# Replacements in a nanobody directed at an ArsR family regulator

The target was an ArsR family transcriptional regulator from Rhodobacterales.

Target sequence: MNKGDDILEGDIGAAADLMKMLASEARLQILCRLVDGERSVGDLAEACGMAQPTMSQQLRRLKDAGLVDSSRRGQTILYRIKGDEVQAVLHTLHRLYCAQPEG

Starting nanobody, numbered sequentially along the chain: QVQLVESGGGLVQAGGSLRLSCAASGFTYDPEEAWWYRQAPGKEREWVAAIDIRDGITWYADSVKGRFTISRDNAKNTVYLQMNSLKPEDTAVYYCNVDSYGDSGVLLDYWGQGTQVTVSA

Structure prediction before any mutation:
């Protein structure tokens, strides 16, 4: 027997904040491609059909806002989703909207 | 020529308020987002607040939530940062950063010159 009001008591504000940060088609396209693992700027630009300077700008903003992290591996900088809550939400969105919708 | 001009900085006592403005001109296409950053001496630049120019959705860094409010007036091509309950830790140069698409479809961002905010104890 669940009490619906009690389910929302803790973190609805934090959930709303996350939804606001994810409300961008370009950012969601990028984040969907990071759900299964880290990727380079070049791989993301190619996968999303964006010019590399545009992808770099988007990734910088995602990092500044705390949605992704980066690390250097050799000569390459790799980006990944930051945070368990972000990963969980994006995994669901990826499954529903991003994984092979048309090919 | 794209130009961003910040204004509204100054000296204020802790607990006080300031309103920063970022006036934009010279864009070929309407701006996409406006972001405020700040940089204190000897520290890395950090993000403060952001707004999507078209739909008004806003985001805030944890350190300023509840105290700062970003807004826009699209008729004036101006973005504002209302800073309330200021603390000495808010002392920094504040910069606006606005992006827009160029002729080639590449999204580029632009920076203003910065405006100094100093909060005394």
């Amino acid at each position: 027997m669940n009490k619906g009001d009690d389910i929302l008591e803790g973190d609805i504000g934090a959930a709303a904040d996350l939804m606001k940060m994810l409300a961008s088609e370009a950012r969601l396209q990028i984040l969907c491609r990071l759900v299964d693992g880290e990727r380079s700027v070049g791989d993301l630009a190619e996968a999303c059909g964006m010019a590399q300077p545009t992808m770099s700008q988007q990734l910088r903003r995602l990092k500044d806002a705390g949605l992704v992290d980066s690390s250097r591996r050799g000569q390459t900088i790799l980006y990944r989703i930051k945070g368990d809550e972000v990963q969980a939400v994006l995994h669901t969105l990826h499954r529903l909207y991003c994984a092979q919708p048309e090919g | 020529q794209v130009q961003l001009v910040e204004s509204g900085g100054g000296l204020v006592q802790a607990g006080g308020s300031l309103r920063l403005s970022c006036a934009a001109s010279g864009f070929t296409y309407d701006p996409e987002e406006a972001w405020w950053y700040r940089q204190a001496p000897g520290k890395e630049r950090e993000w403060v607040a952001a707004i999507d120019i078209r739909d008004g959705i806003t985001w805030y860094a944890d350190s300023v939530k509840g105290r700062f409010t970003i807004s826009r007036d699209n008729a004036k091509n101006t973005v504002y940062l209302q800073m309330n309950s200021l603390k000495p830790e808010d002392t920094a140069v504040y910069y606006c950063n606005v992006d827009s698409y160029g002729d080639s479809g590449v999204l580029l961002d632009y920076w203003g010159q910065g405006t100094q905010v100093t909060v005394s104890a």

All structures and binding effects described here were computed, not measured.

## Design 1: T58F, N97F, V106I

The first design combined T58F, N97F and V106I. In the starting nanobody, T58 grazed target K20, N97 hydrogen-bonded to target R61, and V106 rested against target A51. Predicted affinity decreased sharply, and no reliable complex was obtained. Phenylalanine cannot reproduce the hydrogen bonding of an asparagine side chain, which may have contributed.

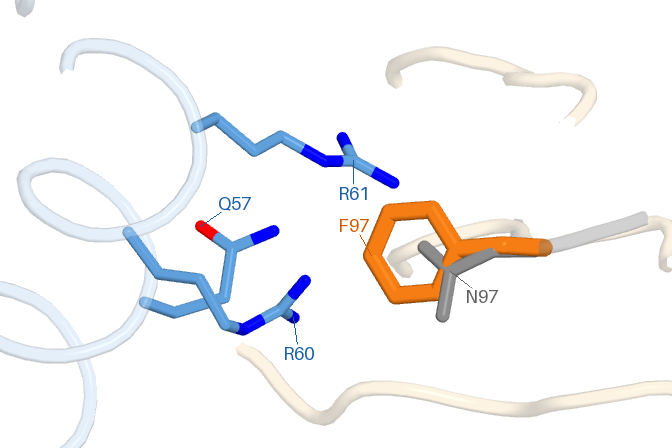
N97F overlaid on the starting pose, with the old side chain gray, the new one orange, and target Q57, R60 and R61 blue. The close-ups each come from a single predicted structure, whose polar contacts are dashed; a bond that most other predictions lack is treated as absent in the text.

## Design 2: I53L, I57F

I53L and I57F altered CDR2, where I53 had no stable contact and I57 lay against target K20. This design underperformed the starting nanobody in silico by a wide margin. Its placement was uncertain, leaving no contacts to explain why two hydrophobic exchanges cost so much.

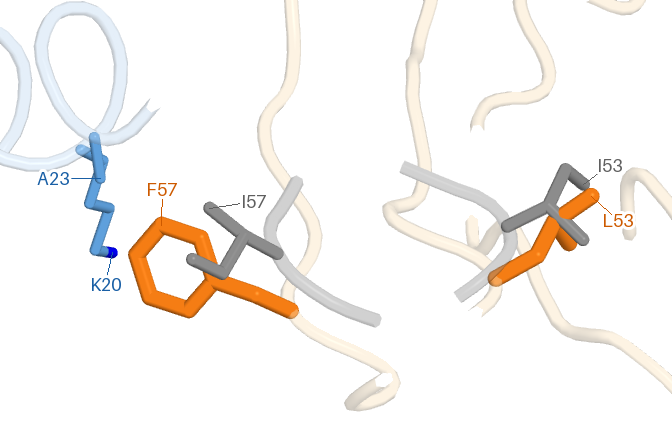
I57F and I53L, with target K20 and A23.

## Design 3: R54S, I57F, L108T

I57F was next combined with R54S and L108T. Of the original residues, only I57 consistently touched the target, at K20. Computed binding went down relative to the starting nanobody. None of the new residues made a lasting contact, so lost packing against target K20 was one possible cause.

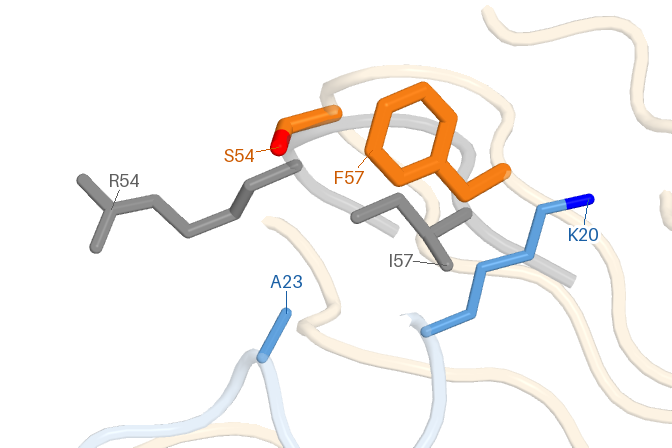
I57F and R54S, with target K20 and A23.

## Design 4: E33T, D99E, D109S

E33T, D99E and D109S changed three acidic residues. Binder E33 had formed salt bridges with target R27 and R61, D99 with target R61, and D109 with target R60; both aspartates also touched target Q57. The combination was expected to reduce affinity greatly, and it yielded no dependable binding mode. Removing two carboxylates probably weakened the charge match to this arginine-rich surface, while the longer E99 may have fitted poorly.

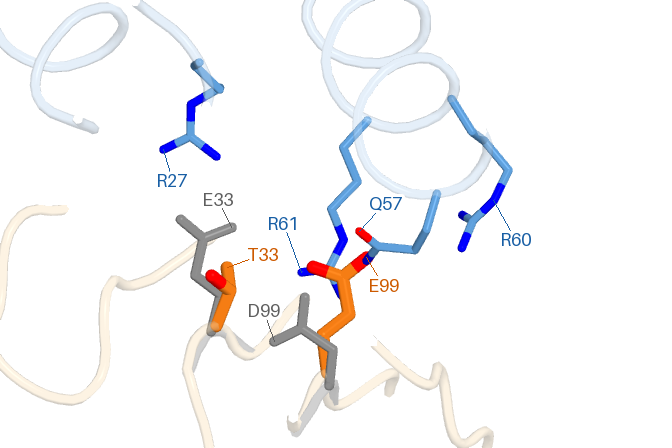
E33T and D99E overlaid on the starting pose, with target R27, Q57, R60 and R61.

## Design 5: W59L, D109K

W59L shrank a side chain that lay against target K20 and M21, and D109K reversed a charge paired with target R60. Computed binding fell steeply, and the nanobody could not be placed reliably. Leucine offers less packing surface than tryptophan, and lysine could repel the arginine; either might have been responsible.

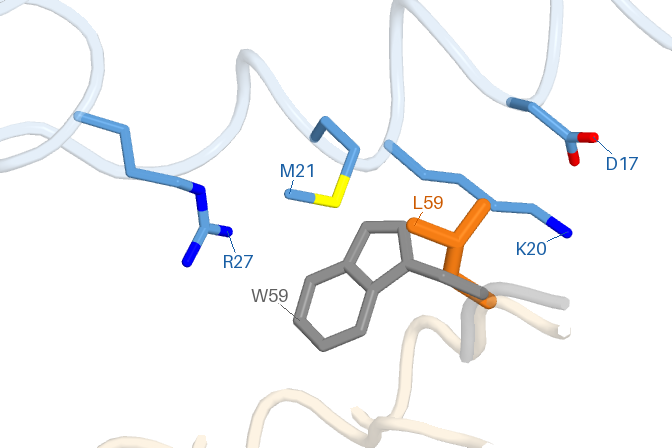
W59L, with target D17, K20, M21 and R27.

## Design 6: W59D, L107N

W59D again replaced the tryptophan beside target K20 and M21, this time alongside L107N. Binder L107 had engaged target T54 through packing and a backbone hydrogen bond. Predicted affinity decreased substantially, with no convincing complex. Both replacements exchanged hydrophobic bulk for a small polar group, plausibly at the expense of packing.

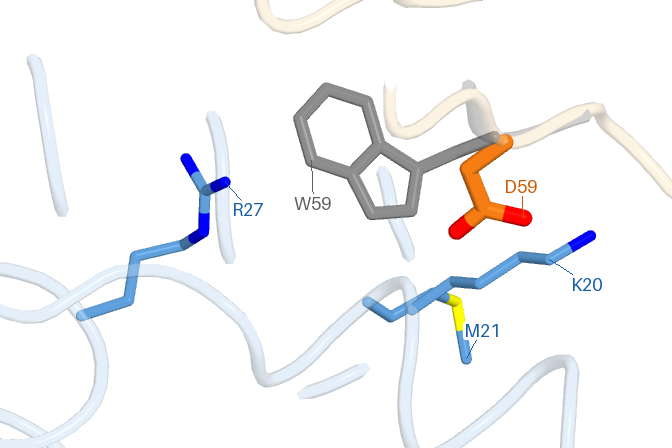
W59D overlaid on the starting pose, with target K20, M21 and R27.

## Design 7: E33L, D99V, G105N

E33L and D99V replaced the acids paired with target R61 and, for E33, target R27, while G105N changed a residue without a stable contact. The design underperformed the running best in silico. It adopted a different orientation, in which L33 met target P53 and Q57, V99 had no regular partner, and N105 hydrogen-bonded to target R61. This suggested that the salt bridges had helped to orient the nanobody.

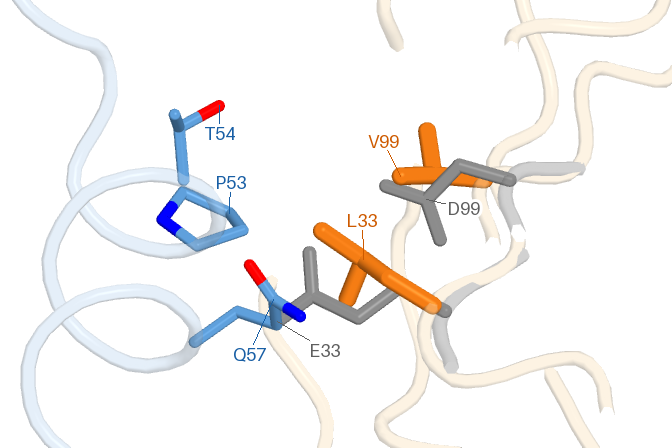
E33L and D99V with target P53, T54 and Q57, the starting nanobody overlaid on the new pose.

## Design 8: T58S, L107F, D109N

This design carried T58S, L107F and D109N. Binder T58 had brushed target K20, L107 had contacted target T54, and D109 had paired with target R60. Computed binding went down markedly, and no trustworthy pose emerged. The charge lost at position 109 or the bulk added at 107 could have accounted for this.

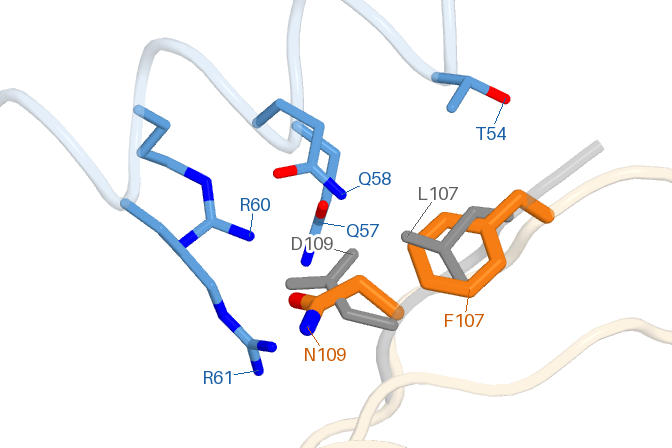
L107F and D109N overlaid on the starting pose, with target T54, Q57, Q58, R60 and R61.

## Design 9: W35L, T58N, N97L

W35L, T58N and N97L were introduced together. Binder W35 had rested on target R61 and A65, N97 had hydrogen-bonded to the same arginine, and T58 had skimmed target K20. A large decrease in predicted affinity followed, leaving the starting nanobody as the running best. The binding mode was unresolved, but disturbing two partners of target R61 at once was a plausible cause.

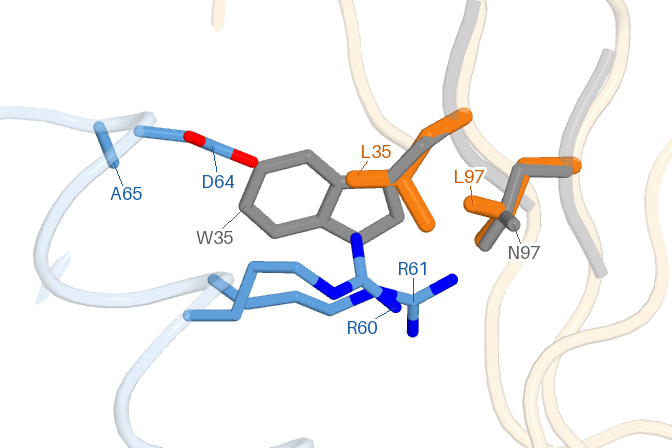
W35L and N97L overlaid on the starting pose, with target R60, R61, D64 and A65.

## Design 10: D55T, L108T

D55T in CDR2 and L108T in CDR3 replaced residues that had no persistent target contact. The design far outperformed the starting nanobody in silico and became the running best, carrying both replacements forward.

Binder T55 still had no stable partner, and T108 only grazed target T54, but contacts shifted elsewhere. Binder Y37 and N97 gained hydrogen bonds to target Q57, and binder R45 gained a backbone hydrogen bond to target R60. Binder W35 and W47 stopped packing against target A65, as did Y37 against target D64. The benefit therefore seemed indirect, and the threonines' own contacts did not explain it. Neither could be credited alone, particularly as L108T had also appeared in design 3.

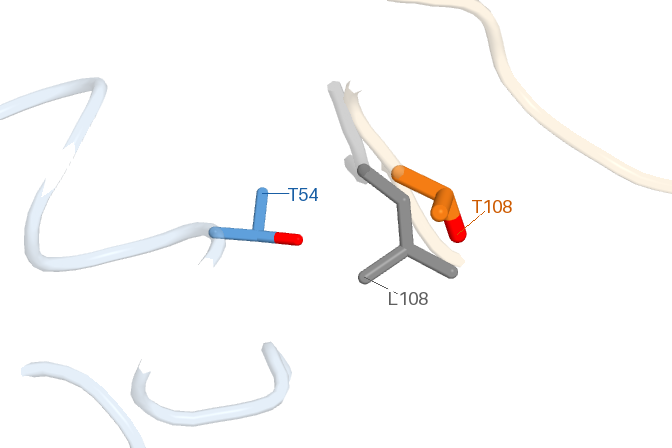
L108T with target T54, the starting nanobody overlaid on the new pose.

## Design 11: D52W, V106Y

D52W and V106Y placed aromatic residues where binder D52 had lightly touched target A23 and V106 had lightly touched target G49. Predicted affinity decreased sharply from the running best. W52 packed against target K20, M21 and A23 and hydrogen-bonded to the backbone of K20 and A23, whereas Y106 remained marginal. However, binder N97 lost its packing against target Q57 and its backbone bond to target R61, and binder L107 lost target Q58. Accommodating the added bulk may have displaced CDR3.

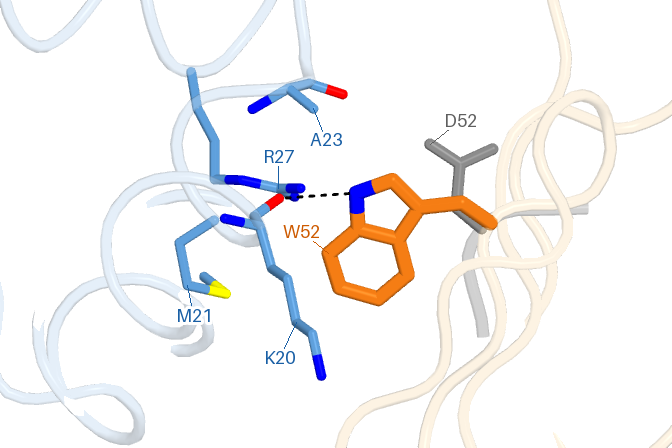
D52W, with target K20, M21, A23 and R27.

## Design 12: T108P, D109L

T108P and D109L altered adjacent CDR3 residues. In the running best, T108 brushed target T54, while D109 hydrogen-bonded to it and lay against both it and target Q57. The pair was expected to reduce affinity considerably. P108 kept the faint contact, and L109 packed against target Q57, Q58 and R61, but the bond to target T54 disappeared, as did that between binder Y37 and target Q57. Hydrophobic contact apparently did not compensate, and proline may also have constrained the loop.

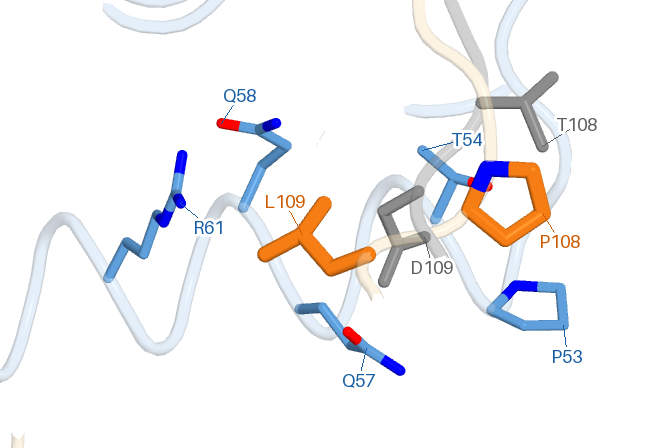
D109L and T108P, with target P53, T54, Q57, Q58 and R61.

## Design 13: Y29S, D52N, I57F

Y29S, D52N and I57F were applied to design 10. There, Y29 had no stable contact, D52 just reached target A23, and I57 rested on target K20. Computed binding went up, and all three replacements passed into the new running best.

N52 hydrogen-bonded to the backbone of target A23, and F57 spanned target K20 and A23, although binder W35 lost a contact with target M21. Unlike a carboxylate, an amide can donate a hydrogen bond to a backbone carbonyl, which may have suited this site. I57F had also featured in designs 2 and 3, so any benefit from its ring probably depended on the surrounding residues. No replacement was tested alone.

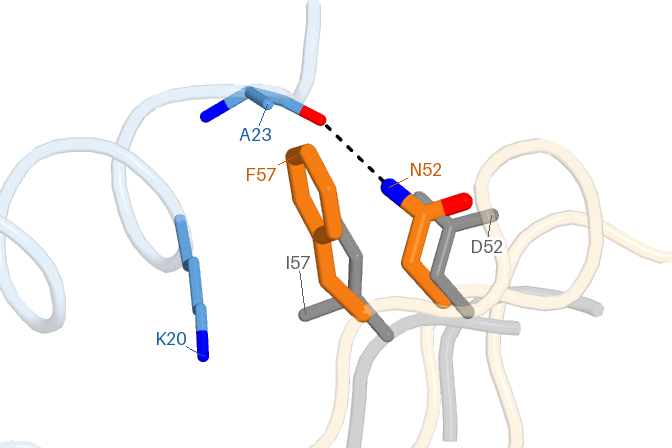
I57F and D52N, with target K20 and A23.

## Design 14: E33D, D99Q

E33D shortened the acid bridging target R27 and R61. D99Q neutralized a residue that paired with target R61 and hydrogen-bonded to target Q58. In silico, the design underperformed the running best heavily. D33 kept only the bridge to target R27, while Q99 packed against and hydrogen-bonded to target Q58 and R61. Target R61 thus lost both salt bridges, suggesting that reach mattered as well as charge.

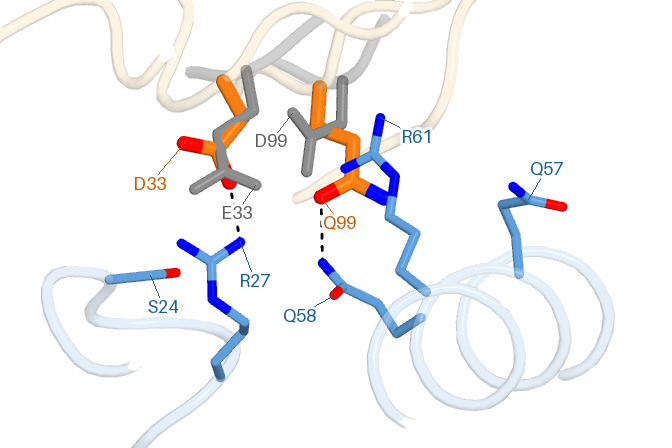
D99Q and E33D, with target S24, R27, Q57, Q58 and R61.

## Design 15: E33I, W59N, L107T

E33I, W59N and L107T changed one residue in each CDR. Binder E33 had bridged target R27 and R61, W59 had covered target M21, and L107 had sat against target M50 and Q58. Predicted affinity dropped steeply, and no reliable pose was found. Loss of the acid, together with smaller side chains facing both methionines, offered a likely explanation.

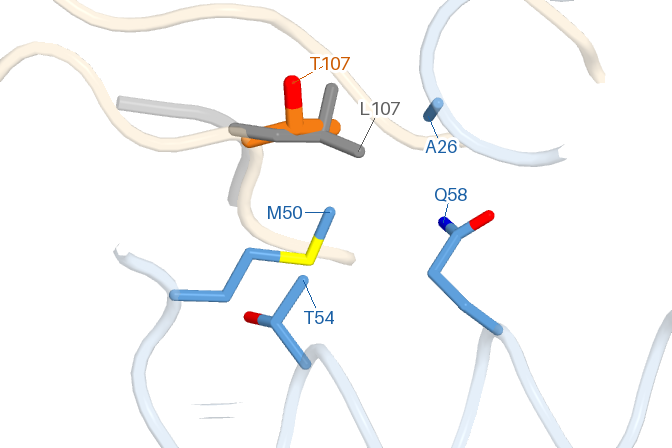
L107T overlaid on the pose of design 13, with target A26, M50, T54 and Q58.

## Design 16: F57V, Y101E, T108Y

This design combined F57V, Y101E and T108Y. Binder F57 had lain across target K20 and A23, Y101 had skimmed target E25 and A26, and T108 had grazed target T54. Computed binding went down greatly. V57 retained only target K20, and neither E101 nor Y108 held a contact. The hydrogen bonds from binder Y37 to target Q57 and from binder R45 to target R60 were lost, although other polar contacts formed. Reduced packing at position 57 or repulsion from target E25 may have contributed.

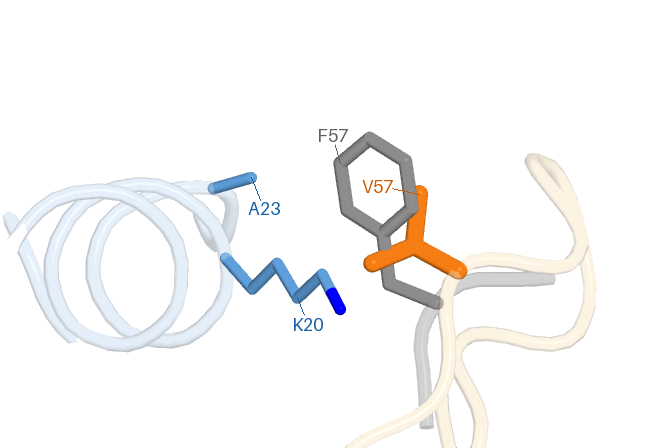
F57V, with target K20 and A23.

## The best design and the target's preferences

Design 13 was the best overall. It carried Y29S, D52N, D55T, I57F and L108T, which together were expected to enhance affinity greatly over the starting nanobody, and its interface was predicted with confidence.

Final sequence: QVQLVESGGGLVQAGGSLRLSCAASGFTSDPEEAWWYRQAPGKEREWVAAINIRTGFTWYADSVKGRFTISRDNAKNTVYLQMNSLKPEDTAVYYCNVDSYGDSGVLTDYWGQGTQVTVSA

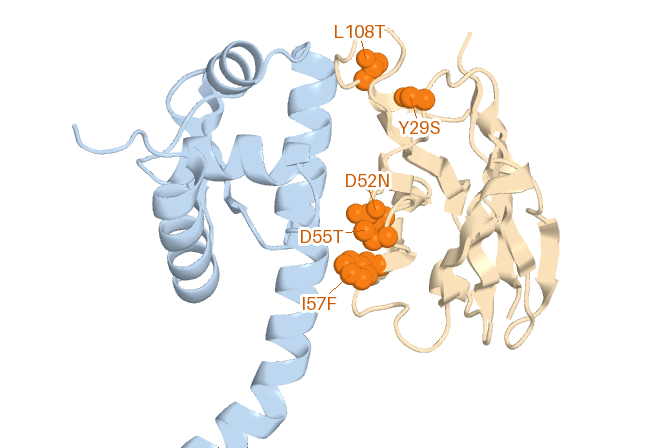
The final complex, with the target pale blue, the binder pale orange, and side chains differing from the start as orange spheres.

Because replacements always came in groups, preferences at single positions remained inferences. The predictions favored acidic partners for the target's arginines: glutamate at binder position 33, long enough to reach target R27 and R61, and aspartate at 99, also paired with target R61. Binder W35 supplied packing for that arginine, and N97 supplied hydrogen bonds. Nearby, polar side chains were favored, with binder Y37 and N97 bonding to target Q57 and binder D109 to target T54. Framework residues R45, W47 and W111 added contacts with target R60, D64 and Q57, respectively.

Around this polar center, the predictions favored hydrophobic side chains, with binder W59 on target M21 and binder L107 on target M50. In the presence of T55 and T108, they also favored the combination that placed an amide at binder position 52 and an aromatic ring at 57 beside target A23. They disfavored designs that neutralized the acids at 33, 99 or 109, shortened E33, shrank W35 or W59, or made position 97 hydrophobic, as well as those in which bulky additions at the rim came at the expense of central contacts.